Mutating a minibinder against a Clr5 domain-containing protein

The target is a Clr5 domain-containing protein from Ajellomycetaceae.

Target sequence: MAQAWKLWSPEEEVILLYFVSRKIRHEAVSELLQRRGYHRTSAGINYKLTTIRELHPYLSPSFRDWDPRKVDQYIDQKLDHDYVNELVNFTMEDSEVVVRHHGDEGLDQVRHRLLTGGISGTRGSGKPQELWGKEREKREEERGS

Starting binder: MTLLEELDERLDAKLEELHRRYKAEEAENSGASEEVEEAIHQAYIREARAALREMEREYRRRQ

All structures and effects on binding described here are computed, not measured by experiment.

The first candidate combines p.Glu34Lys, p.Glu38Phe, p.Tyr44Leu and p.Ala48Gln on the binder's second helix. Glu34 grazes target Ser62 and Phe63, while Glu38, Tyr44 and Ala48 rest against target Phe63, Asn46 and Tyr47, respectively. Honestly, this mutant looks like a step backward in the prediction. It has no reliable placement on the target, and no single mutation can be blamed. The starting binder remains the running best.

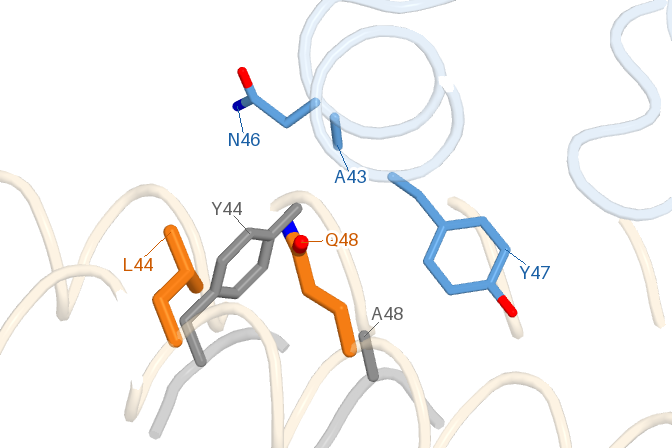
Binder mutations p.Ala48Gln and p.Tyr44Leu near target Ala43, Asn46 and Tyr47, with old side chains gray, new ones orange and target residues blue. In every panel, a dashed line is a polar contact in that particular model; the description keeps to bonds found in a majority of the models.

Next, p.Arg49Tyr replaces a second-helix arginine that lies against target Tyr47 and forms a salt bridge with target Glu54. Taken on its own, it appears to disfavor predicted binding. No dependable complex emerges. Tyrosine could still offer packing surface, so the missing positive charge is a plausible cause.

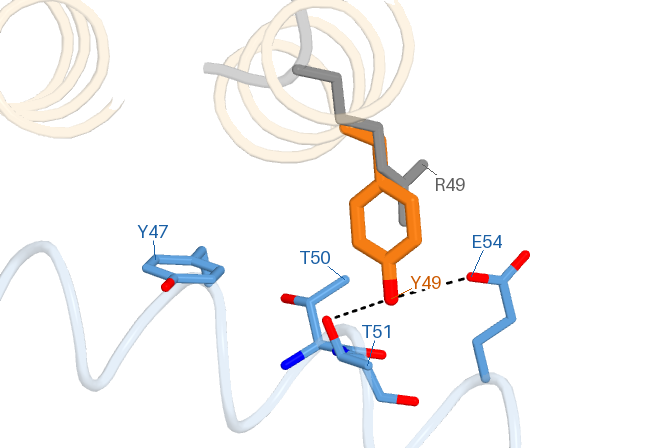
Binder p.Arg49Tyr with target Tyr47, Thr50, Thr51 and Glu54.

On the first helix, p.Glu16Lys reverses the charge of a residue touching target Thr41. Computationally, this binder binds unfavorably compared with the running best. Its position on the target is uncertain, and contact with a neutral threonine does not readily explain the result.

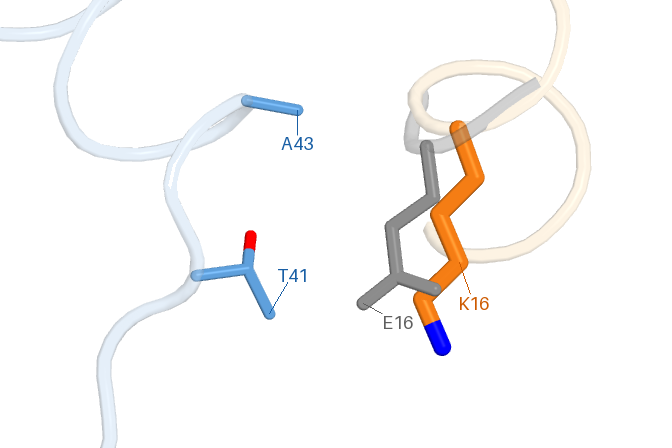
Binder p.Glu16Lys beside target Thr41 and Ala43.

The mutation p.His41Trp alters a second-helix histidine that hydrogen-bonds to target Asn46 and leans on target Phe63. Introducing it is predicted to lower binding. The binder finds no clear docking position, perhaps because the larger ring cannot fit while keeping the hydrogen bond.

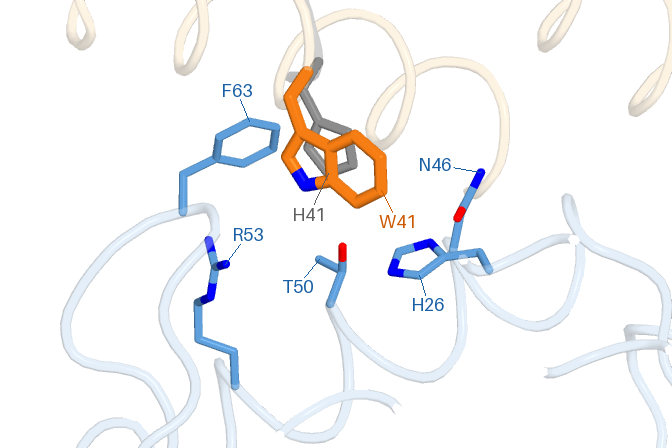
Binder p.His41Trp among target His26, Asn46, Thr50, Arg53 and Phe63.

Another candidate pairs p.Leu15His, at a first-helix contact with target Trp5, with p.Arg49Gln, at the salt bridge to target Glu54. The predicted effect on binding is unfavorable, and the modelled complex is unreliable. Losing the arginine's charge may again matter, but so may making a hydrophobic contact more polar.

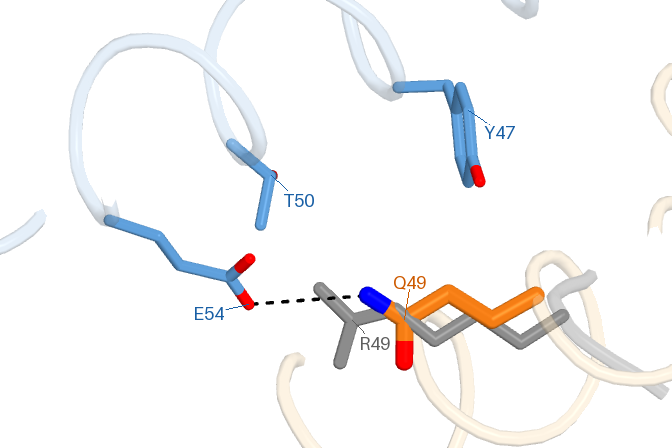
Binder p.Arg49Gln with target Tyr47, Thr50 and Glu54.

The mutations p.His19Met and p.Glu26Met both fall on the first helix, where His19 sits against target Ser42 and Ala43, and Glu26 pairs with target Arg64. In this variant, predicted recognition of the target is poorer than in the running best. No trustworthy arrangement results. A ring and a salt bridge disappear together, so their costs cannot be separated.

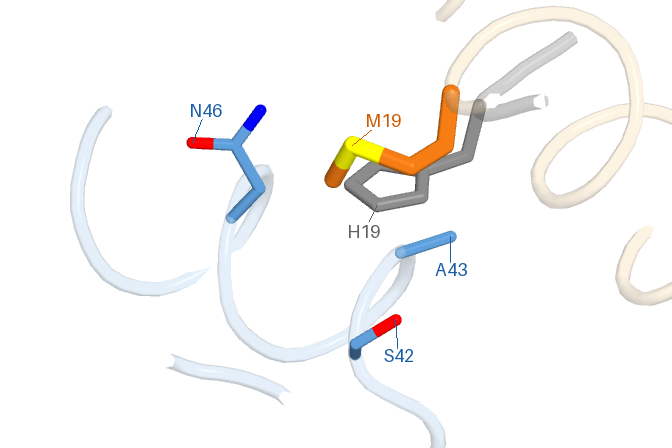
Binder p.His19Met near target Ser42, Ala43 and Asn46.

The next candidate carries p.Glu26Val, p.Glu34Gln, p.Ala48Leu and p.Tyr59Asn. The first three positions meet target Arg64, the Ser62–Phe63 loop (lightly) and Tyr47, respectively, while Tyr59 has no consistent partner. Honestly, the modelled mutant looks like a setback. Its docking is uncertain. Leucine might crowd target Tyr47 where alanine fits, but the other mutations could equally be responsible.

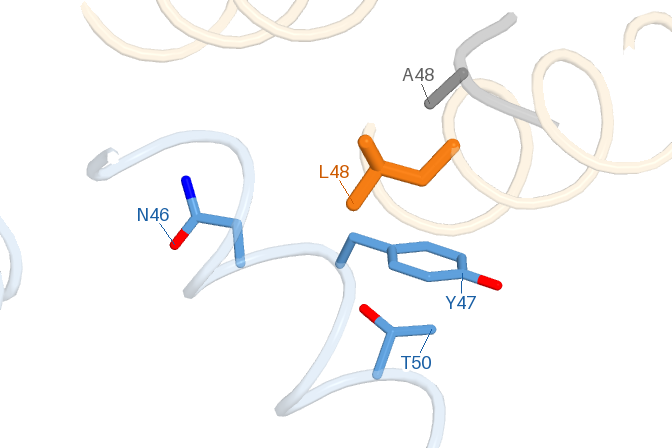
Binder p.Ala48Leu beside target Asn46, Tyr47 and Thr50.

With p.His41Phe, the histidine touching target Asn46 and Phe63 becomes a purely hydrocarbon ring. Taken alone, this appears to disfavor binding in the model, and no convincing complex forms. Phenylalanine cannot make the hydrogen bond. Together with the tryptophan result, this suggests the site needs a compact polar group more than aromatic surface.

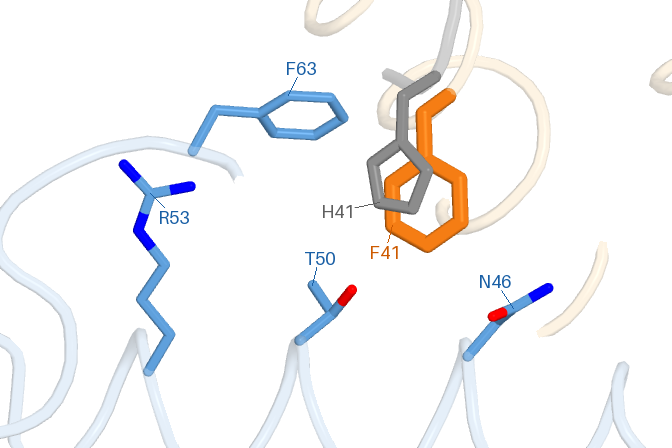
Binder p.His41Phe among target Asn46, Thr50, Arg53 and Phe63.

Two first-helix mutations follow: p.Asp8Met, at a residue without a stable target contact, and p.His19Asp, opposite target Ser42 and Ala43. Computationally, this binder compares unfavorably with the running best, which is still the starting design. Its placement is unresolved. A short, charged aspartate may cover this patch poorly, though the pairing leaves that unproven.

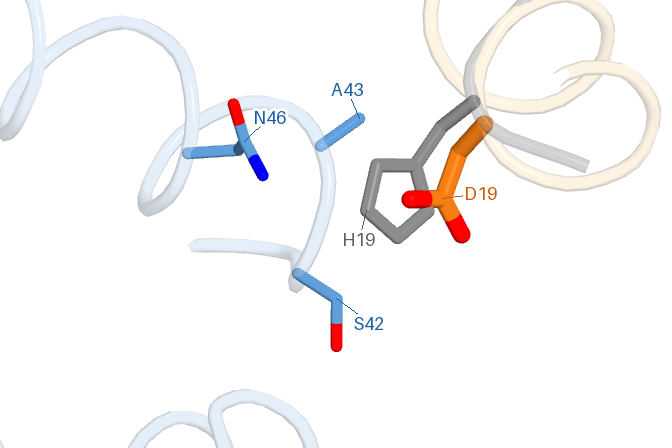
Binder p.His19Asp, overlaid on the earlier design's pose, with target Ser42, Ala43 and Asn46.

The mutation p.His19Tyr puts a larger ring against the same target residues, Ser42 and Ala43. Introducing it is predicted to raise binding greatly, and it becomes the running best. Tyr19 keeps both contacts and also reaches target Asn46. Elsewhere, binder His41 gains target Thr50 and binder Tyr59 gains target Met1, while binder Glu16 stops packing against target Thr41. The broad ring probably covers these small residues more fully, which methionine and aspartate would be less able to do.

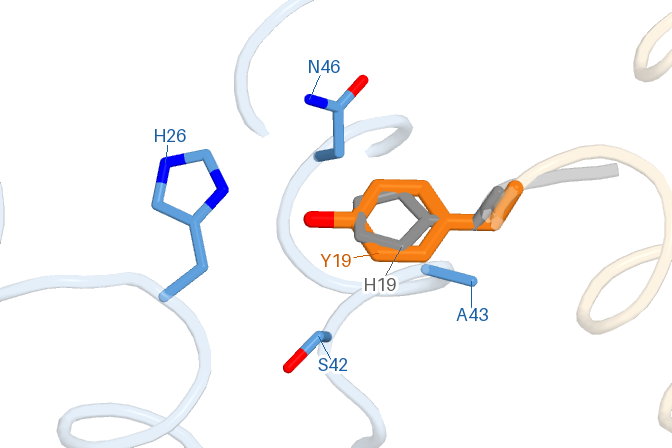
Binder p.His19Tyr with target His26, Ser42, Ala43 and Asn46.

Onto this design go p.Asp8Gln, p.Leu11Phe, p.Asp12Glu and p.His41Asn. Asp8 now hydrogen-bonds to target Trp5, which Leu11 packs against and Asp12 brushes. His41 hydrogen-bonds to target Asn46 and touches target Thr50 and Phe63. The computed effect on binding is favorable, and all four mutations are carried forward. Gln8 lies against target Trp5 without the hydrogen bond, while Phe11 and Glu12 have no persistent contacts. Asn41 retains its links to target Asn46 and Phe63, binder Leu15 gains target Ala43, and binder Leu52 loses target Tyr47. Asparagine fits the idea of a compact polar group at position 41, but the contacts do not reveal which mutation helps.

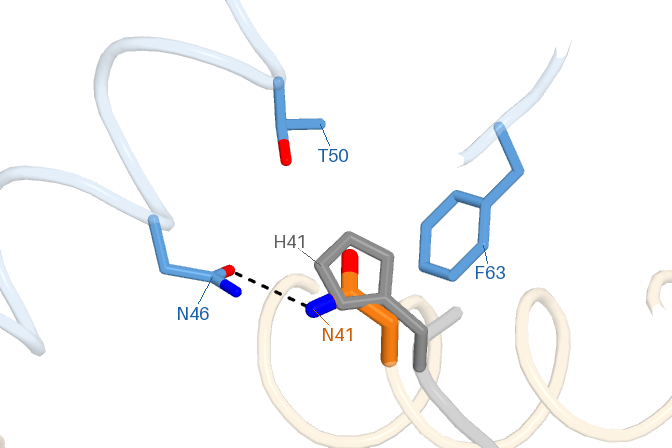
Binder p.His41Asn with target Asn46, Thr50 and Phe63.

Next come p.Leu18Ile, at a first-helix position with no regular target contact, and p.Leu52Gly, at a second-helix leucine resting on target Trp5. In this variant, predicted recognition is far poorer than in the running best. Ile18 still has no partner, and Gly52 only skims target Trp5 and Tyr47. Binder Phe11 and Leu15 pick up target Tyr47, while Leu15 loses target Ala43 and binder Glu34 loses target Phe63. Glycine removes packing surface and tends to destabilize helices, making it the likelier culprit.

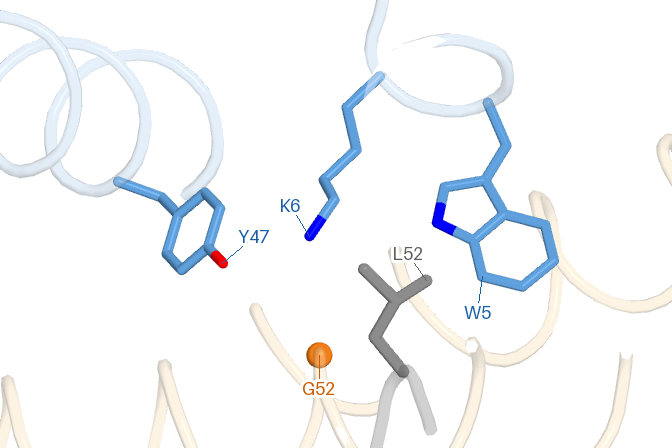
Binder p.Leu52Gly near target Trp5, Lys6 and Tyr47.

The following candidate joins p.Leu15Glu to p.Leu52Gly, replacing leucines that touch target Ala43 and Trp5, respectively. Honestly, the prediction looks like a large step backward. Glu15 still meets target Ala43, but Gly52 hardly reaches target Trp5. Binder Glu56 moves against that tryptophan, and binder Glu16 loses a hydrogen bond to target Thr41. The shared glycine may explain both recent losses, although it is never tested alone.

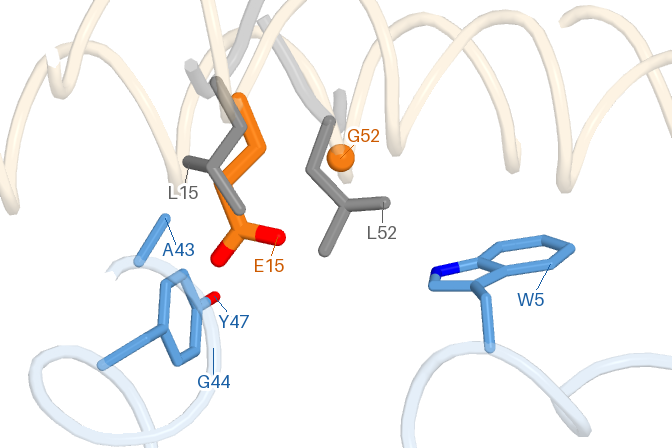
Binder p.Leu15Glu and p.Leu52Gly with target Trp5, Ala43, Gly44 and Tyr47.

On the second helix, p.Glu37Gln neutralizes a salt-bridge partner of target Arg64. Alongside it, p.Tyr44Phe removes the hydroxyl from a residue that hydrogen-bonds to the backbone of target Ala43 and touches target Asn46. Taken together, they appear to favor predicted binding, and both join the running best. Gln37 settles against target Phe63, and Phe44 against target Asn46 and Tyr47. Binder Glu26 also loses its salt bridge to target Arg64, but binder Asn41 gains a hydrogen bond to that arginine, and binder Glu38 pairs with target Arg53. The added aromatic packing and new polar links seem to outweigh the losses, though neither mutation can be credited alone.

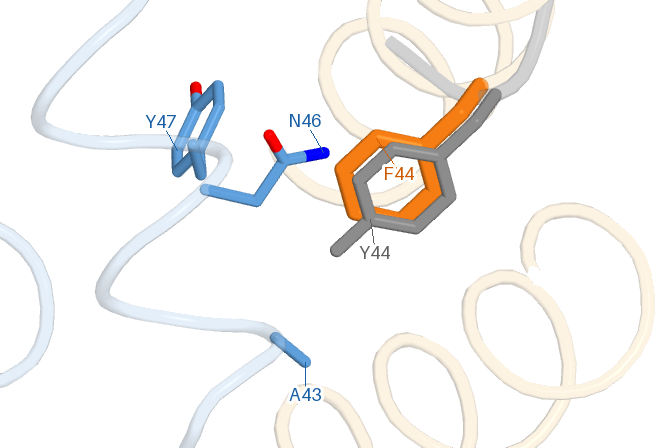
Binder p.Tyr44Phe with target Ala43, Asn46 and Tyr47.

The mutation p.Asn41Val replaces an amide that now hydrogen-bonds to target Asn46, Thr50 and Arg64 and touches target Phe63. Computationally, this binder binds far less favorably than the running best, with no credible docked structure. Valine is similar in size but has no side-chain hydrogen-bonding group, so compactness alone is apparently not enough.

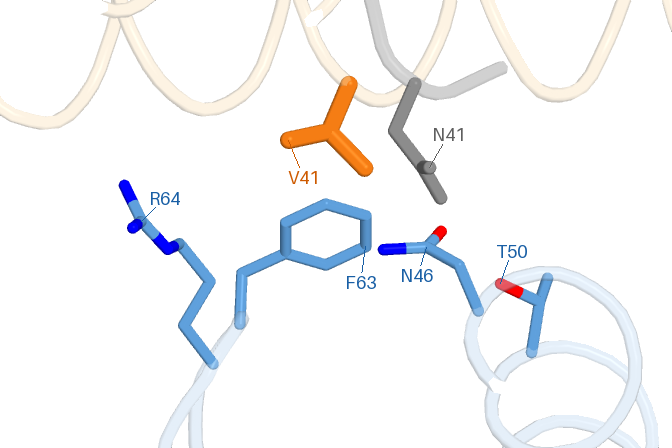
Binder p.Asn41Val among target Asn46, Thr50, Phe63 and Arg64.

With p.Leu52Lys, a charged residue replaces the leucine now touching target Trp5 and Lys6. Introducing it is expected to leave binding about the same, and the running best keeps leucine. Lys52 holds the contact with target Trp5 but not Lys6, and binder Glu56 also meets the tryptophan. Lysine's long hydrocarbon stem probably supplies packing that glycine cannot.

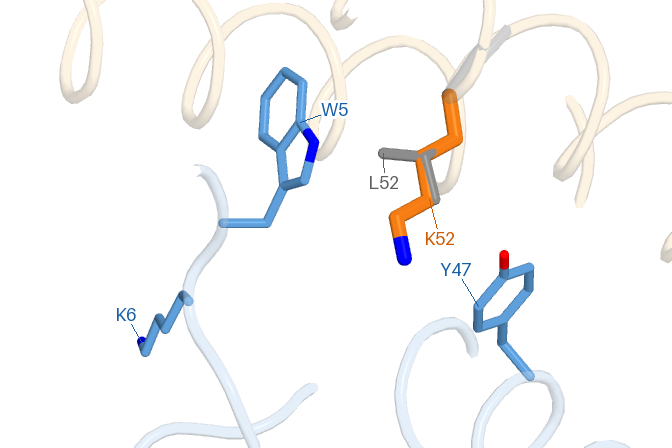
Binder p.Leu52Lys near target Trp5, Lys6 and Tyr47.

Another candidate combines p.Leu15Val, opposite target Ala43, with p.Glu38Arg, at a residue that pairs with target Arg53 and touches target Phe63. The predicted effect on binding is strongly unfavorable. The binder docks differently, with Val15 against target Leu114 and Leu115 and Arg38 lacking a lasting contact. Repulsion from target Arg53 could disrupt the original arrangement, though the shorter valine may contribute.

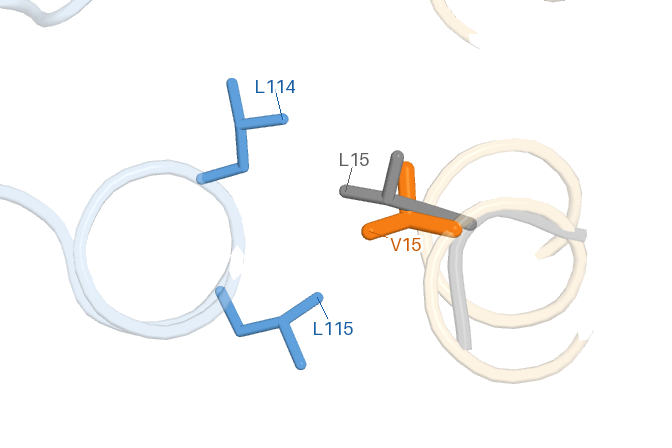
Binder p.Leu15Val with target Leu114 and Leu115, showing the old binder overlaid on the new pose.

The overall best design carries p.Asp8Gln, p.Leu11Phe, p.Asp12Glu, p.His19Tyr, p.Glu37Gln, p.His41Asn and p.Tyr44Phe. It is predicted to bind far better than the starting binder, with a confidently modelled interface.

Final binder: MTLLEELQERFEAKLEELYRRYKAEEAENSGASEEVQEAINQAFIREARAALREMEREYRRRQ

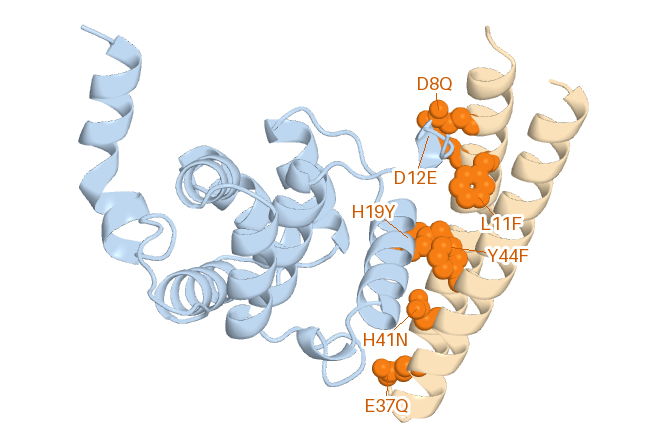
The whole final complex, with the target pale blue, the binder pale orange and side chains that differ from the start as orange spheres.

Against this target, the predictions most clearly favor tyrosine at binder position 19, covering target Ser42, Ala43 and Asn46, and a compact hydrogen-bonding residue at binder position 41, where asparagine links target Asn46, Thr50 and Arg64. They also favor Arg49 opposite target Glu54 and, less certainly, Glu38 opposite target Arg53. Salt bridges to target Arg64 appear dispensable.

Packing carries much of the remaining modelled interface. Binder Phe44 and Ile45 meet target Tyr47, binder Glu34 and Gln37 meet target Phe63, and binder Leu15 meets target Ala43. Binder Leu4, Leu7, Gln8, Phe11, Leu52 and Met55 surround target Trp5, with position 52 accepting either leucine or lysine.

The predictions argue against large aromatics or valine at binder position 41, lysine at 16 and loss of the charge at 49. On weaker evidence from combined mutations, they also disfavor glycine at 52, arginine at 38 and replacing Leu15.